Client: The target is IrrE N-terminal-like domain-containing protein: MQKLMEHAALLGCRVYFLPLHEGMYGYLATGQDVVINSRLPEGFQREVLAHELGHVHYGHDLRTRHDSPRDETRADMYAARLLIEPIEYAIAESLHDGCHPSIAGELRVSRKMLKIWLQWMKGKAA

The starting nanobody, numbered sequentially, is: QVQLVESGGGLVQAGGSLRLSCTASGRISSILTAAWFRQAPGKERDRVSAIFFLNGKIWYHDSVKGRFTISRDNAKNTVYLQMNSLKPEDTAVYYCAAIVELAGPGGELEFYWGQGTQVTVSS

Predicted structure:
């Protein structure tokens, strides 16, 4: 969380943890305020924050984000690259014999986030 | 093994000018976002200016708007801060910070601080 908060500060974001409706993970408000649902588990809060920082980095429109799969994909990829380090992945892969659920647990990320990162790595290796 | 190295600090009279430079070295693919921060003794570190390399968007703190100009040289992986009309209240250690894309196989996004450079503005 500390590294993500420094990243947010560089981008000029203020981060707030507030209770939101079920199904609502987080959003960008006016002035690059990032609101994260405080009801989420901490690990998922980190993933939501990293995703929203991706939107800030790319300058995505706050009002149309839910209708732009490309923007969501770019934000997800940004988050994966921010949350997962190749060296830490390599160690976790060795410890768990390539078992993705166990690797994701070791890295303290969701299986979805690990899958997104693996897709990024596959694209780079080509 | 990325390093951000600041230069251009020093002692200057009020009303004077200084130009700070921040060069990123090491195995980087590109700088994605860069910012200048400053910290006076006993104060928190505050963001002074930022530049987003993707779209060229620039931000300035209100206290420096019109006096400071951030710029970049992508070929040299360098960010500049031109500081004009300097005031004693601008006295601080100035830090470069950047989000970079590493050149390695992971292409990870990493955050780095520079070591800081002292700017002293005498009245």
């Amino acid at each position: 969380m500390q590294k993500l908060m420094e990243h947010a500060a560089l981008l000029g974001c203020r981060v707030y943890f507030l209770p939101l409706h079920e199904g609502m993970y987080g959003y960008l408000a006016t002035g690059q305020d990032v609101v994260i649902n405080s009801r989420l588990p901490e690990g998922f809060q980190r993933e939501v924050l990293a995703h929203e920082l991706g939107h800030v980095h790319y300058g995505h429109d706050l009002r149309t984000r839910h209708d732009s799969p490309r923007d969501e994909t770019r934000a997800d990829m940004y988050a994966a690259r921010l949350l997962i380090e190749p060296i830490e992945y390599a160690i976790a892969e060795s410890l768990h014999d390539g078992c993705h659920p166990s690797i994701a647990g070791e890295l303290r990320v969701s299986r979805k986030m690990l899958k997104i990162w693996l897709q990024w790595m596959k694209g780079k290796a080509a | 093994q990325v390093q951000l190295v600041e230069s251009g600090g020093g002692l200057v009279q009020a009303g004077g000018s200084l130009r700070l430079s921040c060069t990123a070295s090491g195995r980087i693919s590109s700088i994605l976002t860069a910012a200048w921060f400053r910290q006076a003794p006993g104060k928190e570190r505050d963001r002074v200016s930022a530049i987003f390399f993707l779209n060229g968007k620039i931000w300035y703190h209100d206290s420096v708007k019109g006096r400071f100009t951030i710029s970049r040289d992508n070929a040299k992986n360098t960010v500049y801060l031109q500081m004009n009309s300097l005031k004693p209240e601008d006295t601080a250690v100035y830090y470069c910070a950047a989000i970079v894309e590493l050149a390695g196989p992971g292409g990870e996004l990493e955050f780095y601080w520079g070591q800081g450079t002292q700017v002293t503005v005498s009245s």

Consultant: All structures and effects of edits here are inferred from computer predictions, not measured.

Client: In the first trial, will F52S with L109A let the binder engage the target more strongly?

Consultant: No, far less strongly, the model predicts. Originally, F52 in CDR2 rests against target L11, and L109 in CDR3 against target Y78 and R81. The variant has no reliable placement. Both edits remove hydrophobic bulk, a plausible cause, though their shares are unknown. The starting design remains the reference, our best so far.

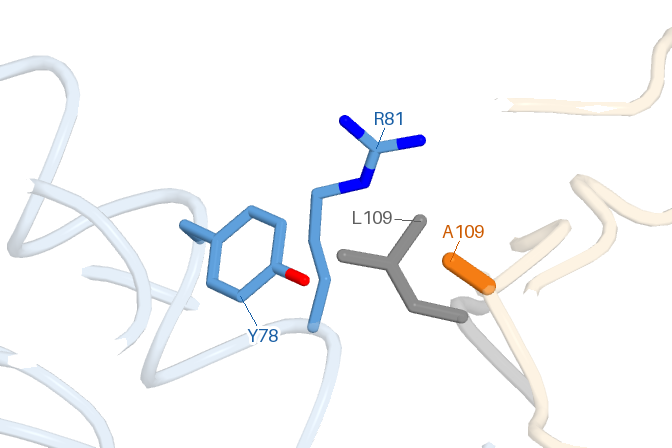
L109A, laid onto the reference pose, near target Y78 and R81, with the old side chain gray, the new one orange and target residues blue. The close-ups each come from a single predicted structure, whose polar contacts are dashed; the text goes by what most predictions agree on, which may be fewer bonds.

Client: Would T33A with I99T hurt how this binder sticks?

Consultant: Yes, it's predicted to hurt badly. T33 in CDR1 and I99 in CDR3 both lie against target L10 and L11, and I99 also reaches target H7. No dependable pose emerges. Smaller or more polar side chains probably cover those leucines poorly. Neither edit is kept.

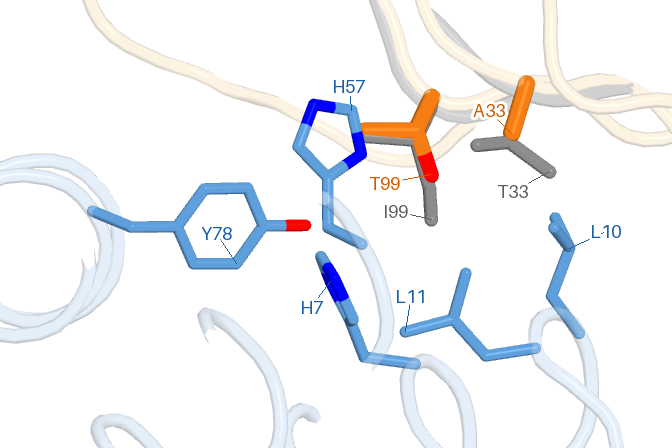
T33A and I99T, laid onto the reference pose, near target H7, L10 and L11.

Client: Does G107Q with E108S reduce the binder's hold?

Consultant: No, the predicted hold becomes firmer. In CDR3, Q107 keeps glycine's backbone hydrogen bond to target R81 and adds contact with target W120. E108 leans on target P86, whereas serine only grazes that area. Binder L109 also gains a backbone-to-backbone hydrogen bond with R81 and contact with target L82. The loop seems better seated, though neither edit can be credited alone. Both enter the reference.

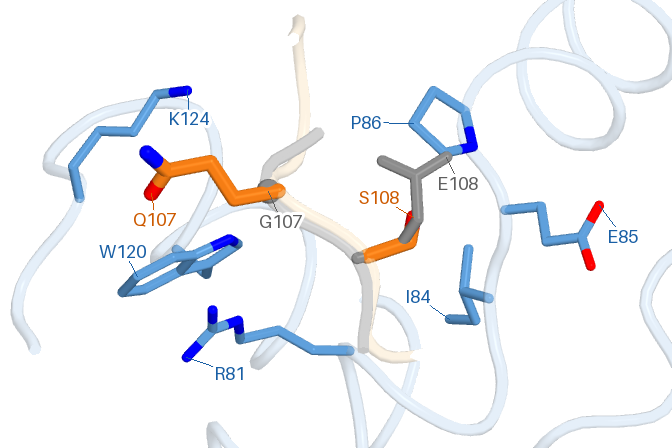
G107Q and E108S near target R81, P86 and W120.

Client: Is I99M with S108D beneficial, detrimental or neutral?

Consultant: Detrimental, by prediction. M99 keeps target H7 but loses L10 and L11, while D108 meets target P86. Framework residues F37 and R47 lose packing against L10, and binder L109 gives up its bond to target R81, gaining one to target K3. Weaker anchoring may be the cause, and the reference stands.

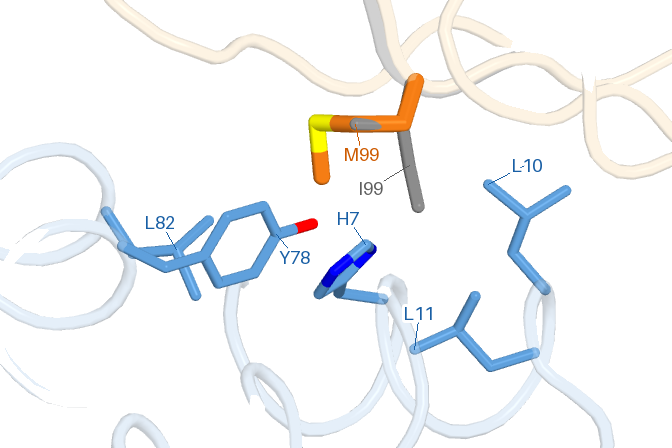
I99M near target H7, L10 and L11.

Client: Is the effect of A97S with I99V on affinity positive, negative or null?

Consultant: Essentially null, as modelled. Binder position 97 in CDR3 only brushes target L10, as alanine or serine. V99 retains target H7 and L10 but not L11, and binder Q107 gains a hydrogen bond to target K124. Valine's similar branched, nonpolar shape may explain the tolerance. The reference is unchanged.

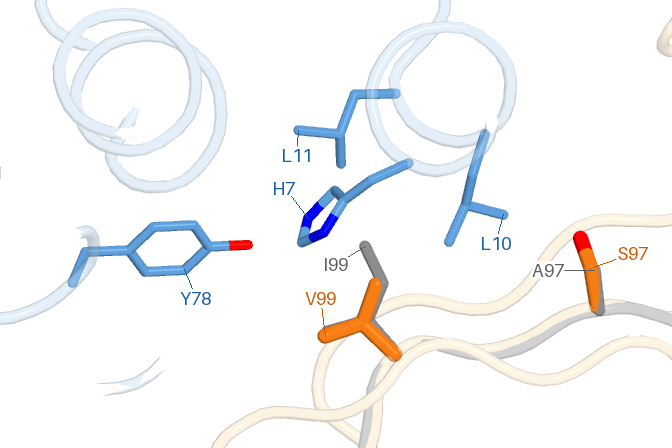
A97S and I99V near target H7, L10 and L11.

Client: Will E110R let the binder engage more strongly?

Consultant: Yes, more strongly, in the prediction. E110 in CDR3 forms a salt bridge with target K3 but sits near the like-charged target E85. Arginine gives up that bridge, lies against E85, pairs with its charge, and hydrogen bonds to the backbone of target R81 and L82. Turning repulsion into attraction likely helps. E110R joins the reference.

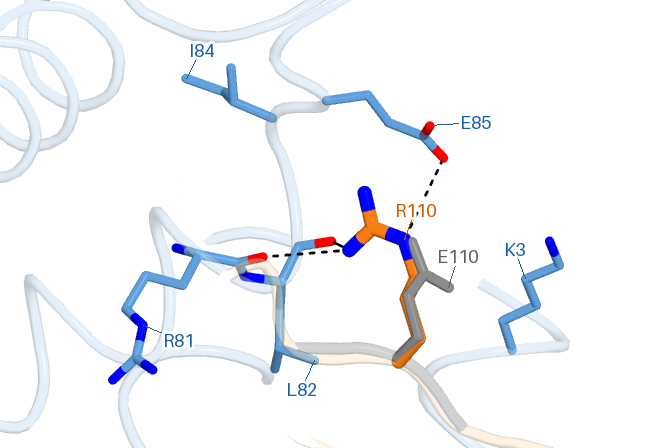
E110R near target K3, R81, L82 and E85.

Client: Would G106F with S108Y hurt binding?

Consultant: Yes, it's expected to hurt greatly. The backbone of G106 in CDR3 hydrogen bonds to target W120, and S108 skims target R81, I84 and P86. The variant cannot be placed with confidence. Aromatic rings may crowd the loop, or it may need glycine's flexibility. Both edits are dropped.

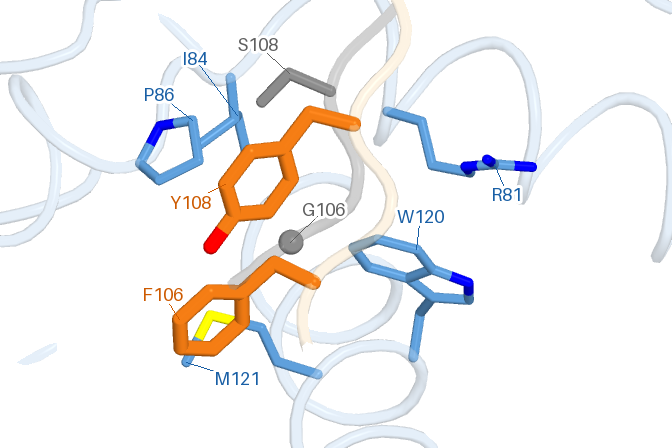
G106F and S108Y near target R81, P86 and W120.

Client: Does T33A alone reduce the hold?

Consultant: Yes, the computed hold falls sharply, and no trustworthy pose remains. Alanine lacks the hydroxyl and methyl groups of threonine, so it probably leaves a gap beside target L10 and L11. This edit could account for the earlier loss with I99T, whose own effect stays unknown. T33 stays.

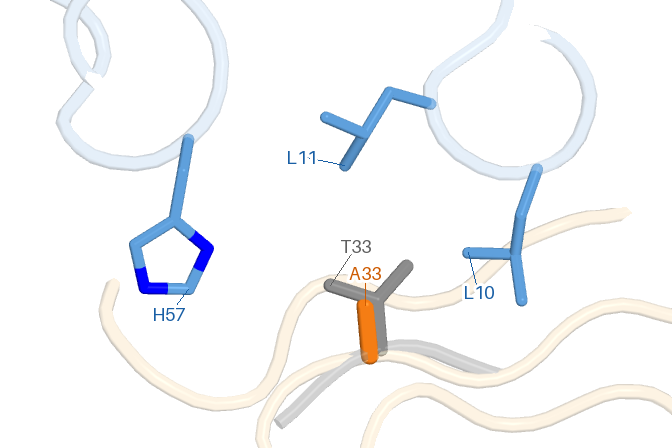
T33A near target L10 and L11.

Client: Which label fits L109M with R110Q: beneficial, detrimental or neutral?

Consultant: Strongly detrimental, the model says. M109 still touches target Y78, R81 and L82 but loses the backbone bond to R81. Q110 hydrogen bonds to target E85, without arginine's salt bridge or its bonds to the target backbone. Binder Q107 also leaves target K124, and framework W113 loses a hydrogen bond to target E6. These losses seem to outweigh a few new contacts, so the reference holds.

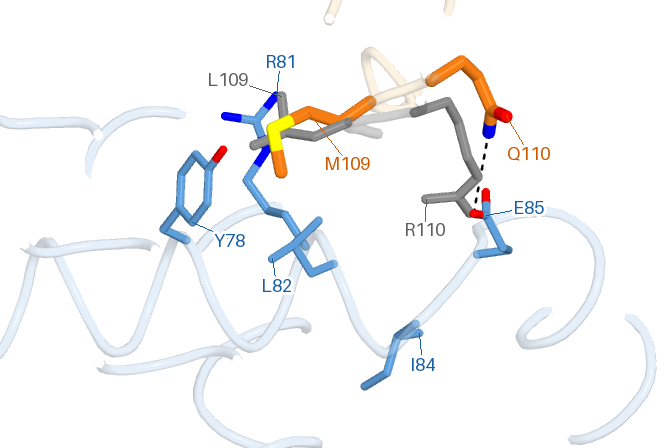
L109M and R110Q near target Y78, R81, L82 and E85.

Client: Is the effect of L109W on affinity positive, negative or null?

Consultant: Very negative, by prediction. Leucine nestles among target Y78, R81 and L82, while tryptophan yields no convincing pose. Its rigid double ring is probably too large, so hydrophobicity alone seems insufficient here. L109 stays.

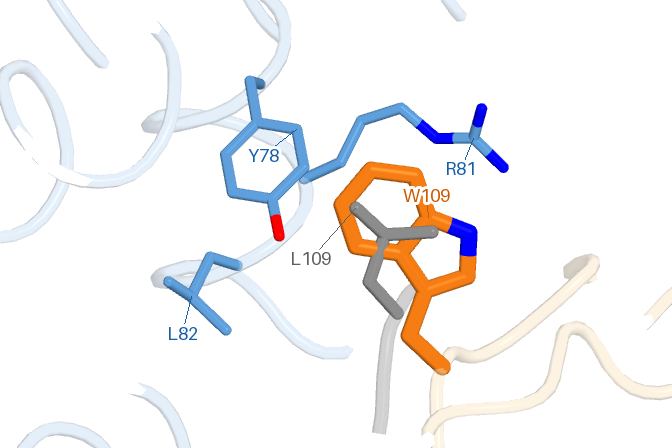
L109W near target Y78, R81 and L82.

Client: Will T33I with K57S let the binder engage more strongly?

Consultant: No, predicted engagement is far weaker, with no settled pose. K57 in CDR2 hardly reaches target Q32, whereas T33 lies directly against target L10 and L11. That makes T33I the likelier cause, though it isn't isolated. Together with T33A, this suggests a need for threonine's size or hydroxyl. Neither edit is kept.

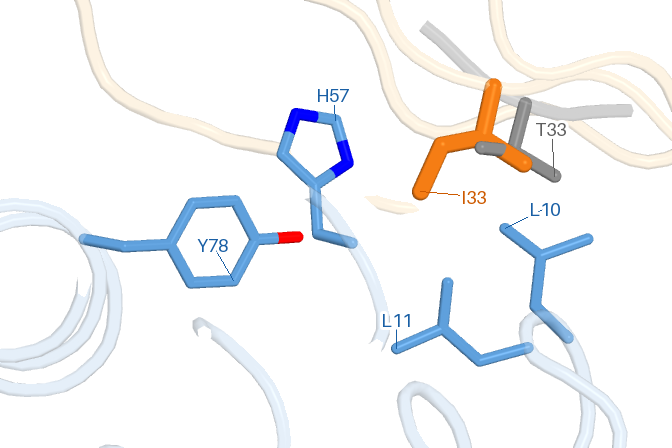
T33I near target L10 and L11.

Client: Would I99R hurt how the binder sticks?

Consultant: Yes, it's predicted to hurt severely. Isoleucine sits against target H7, L10 and L11; with arginine, the binder's position becomes uncertain. Burying a long, charged side chain in this largely nonpolar patch is probably costly. I99 stays.

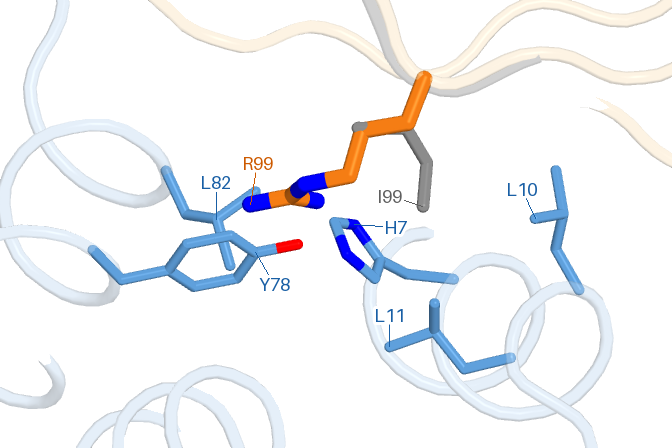
I99R, laid onto the reference pose, near target H7, L10 and L11.

Client: Does G104D with F111L reduce the hold?

Consultant: No, the modelled hold becomes firmer. In CDR3, G104 has no consistent target contact, but D104 meets target P86, as binder P105 now does too. L111 touches target E6, H7 and L10, just as phenylalanine does. The added packing may help, or leucine may fit more comfortably; the trial cannot separate them. Both enter the reference.

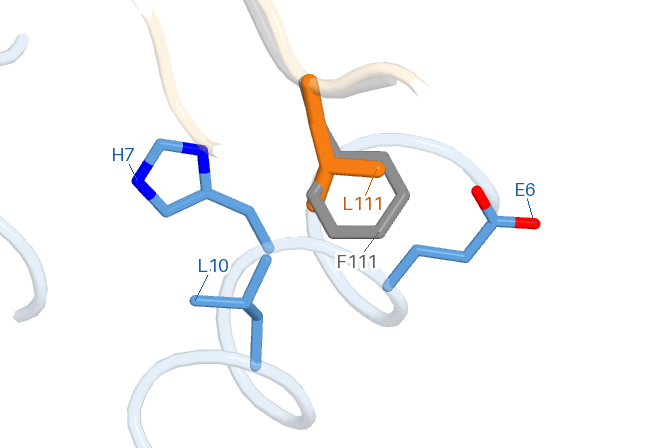
F111L near target E6, H7 and L10.

Client: Is I99L with Q107Y beneficial, detrimental or neutral?

Consultant: About neutral, as computed. L99 keeps target H7 but trades L10 and L11 for Y78. Y107 keeps the backbone bond to target R81 and contact with K124, but leaves W120. Binder T33 loses target L11, and binder A35 loses L10. The contacts don't explain why this costs so little, and they caution against blaming the earlier I99M with S108D result on lost leucine contacts alone. The reference is unchanged.

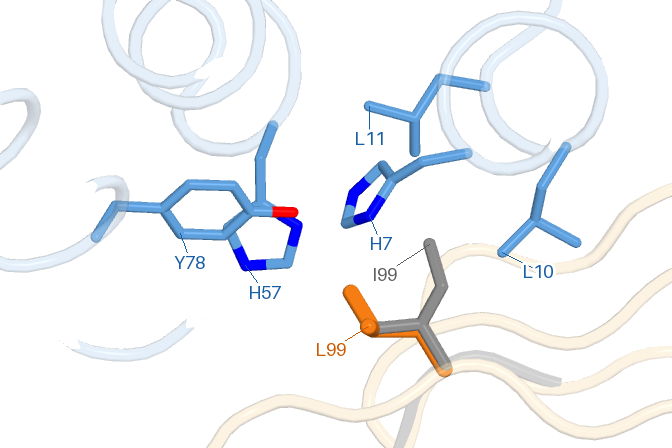
I99L near target H7, L10, L11 and Y78.

Client: Is the effect of S108P with L111R on affinity positive, negative or null?

Consultant: Strongly negative, the prediction says. P108 presses against target E85, which serine only brushes. R111 keeps leucine's contacts, reaches target K3, and adds a salt bridge to target E6 and a hydrogen bond to H7. Despite further gains elsewhere, binder D104 and P105 lose target P86, and binder A35 loses L10. Proline may distort the loop, or arginine may be costly to bury. Neither is kept.

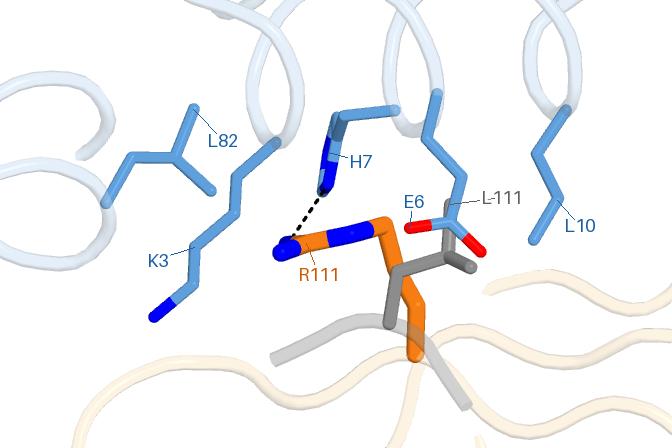
L111R near target K3, E6, H7 and L10.

Client: Which design is best overall?

Consultant: The one carrying G104D, G107Q, E108S, E110R and F111L, all in CDR3. It has a confidently modelled interface and is predicted to bind far better than the start: QVQLVESGGGLVQAGGSLRLSCTASGRISSILTAAWFRQAPGKERDRVSAIFFLNGKIWYHDSVKGRFTISRDNAKNTVYLQMNSLKPEDTAVYYCAAIVELADPGQSLRLYWGQGTQVTVSS

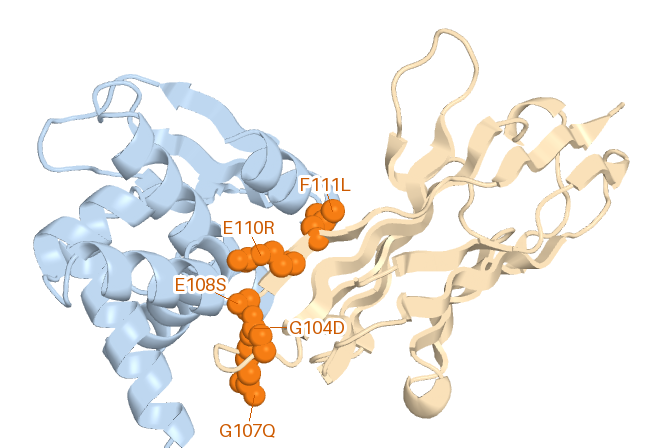
The final complex, with the target pale blue, the binder pale orange and side chains that differ from the start as orange spheres.

Client: What does this target want from a binder?

Consultant: The predictions favor close, mostly nonpolar coverage of the target helix bearing H7, L10 and L11. That means threonine at binder position 33, a branched hydrophobic residue at 99 and leucine at 111, supported by A35, F37 and F52, with R47 hydrogen bonding to the backbone of target L10.

Around target R81, they favor leucine at binder 109, arginine at 110 facing target E85, and the salt bridge from binder E101 to R81, though E101 is never varied. The preferred loop has aspartate at 104 beside target P86, glycine at 106 bonded to target W120, glutamine at 107 and a small serine at 108, with that evidence coming from paired edits.

They argue against shrinking binder T33, placing arginine at 99, tryptophan at 109 or an acid at 110. Less certainly, they disfavor aromatics at 106 and 108, and proline at 108 combined with arginine at 111, where even a new salt bridge accompanies much weaker predicted binding.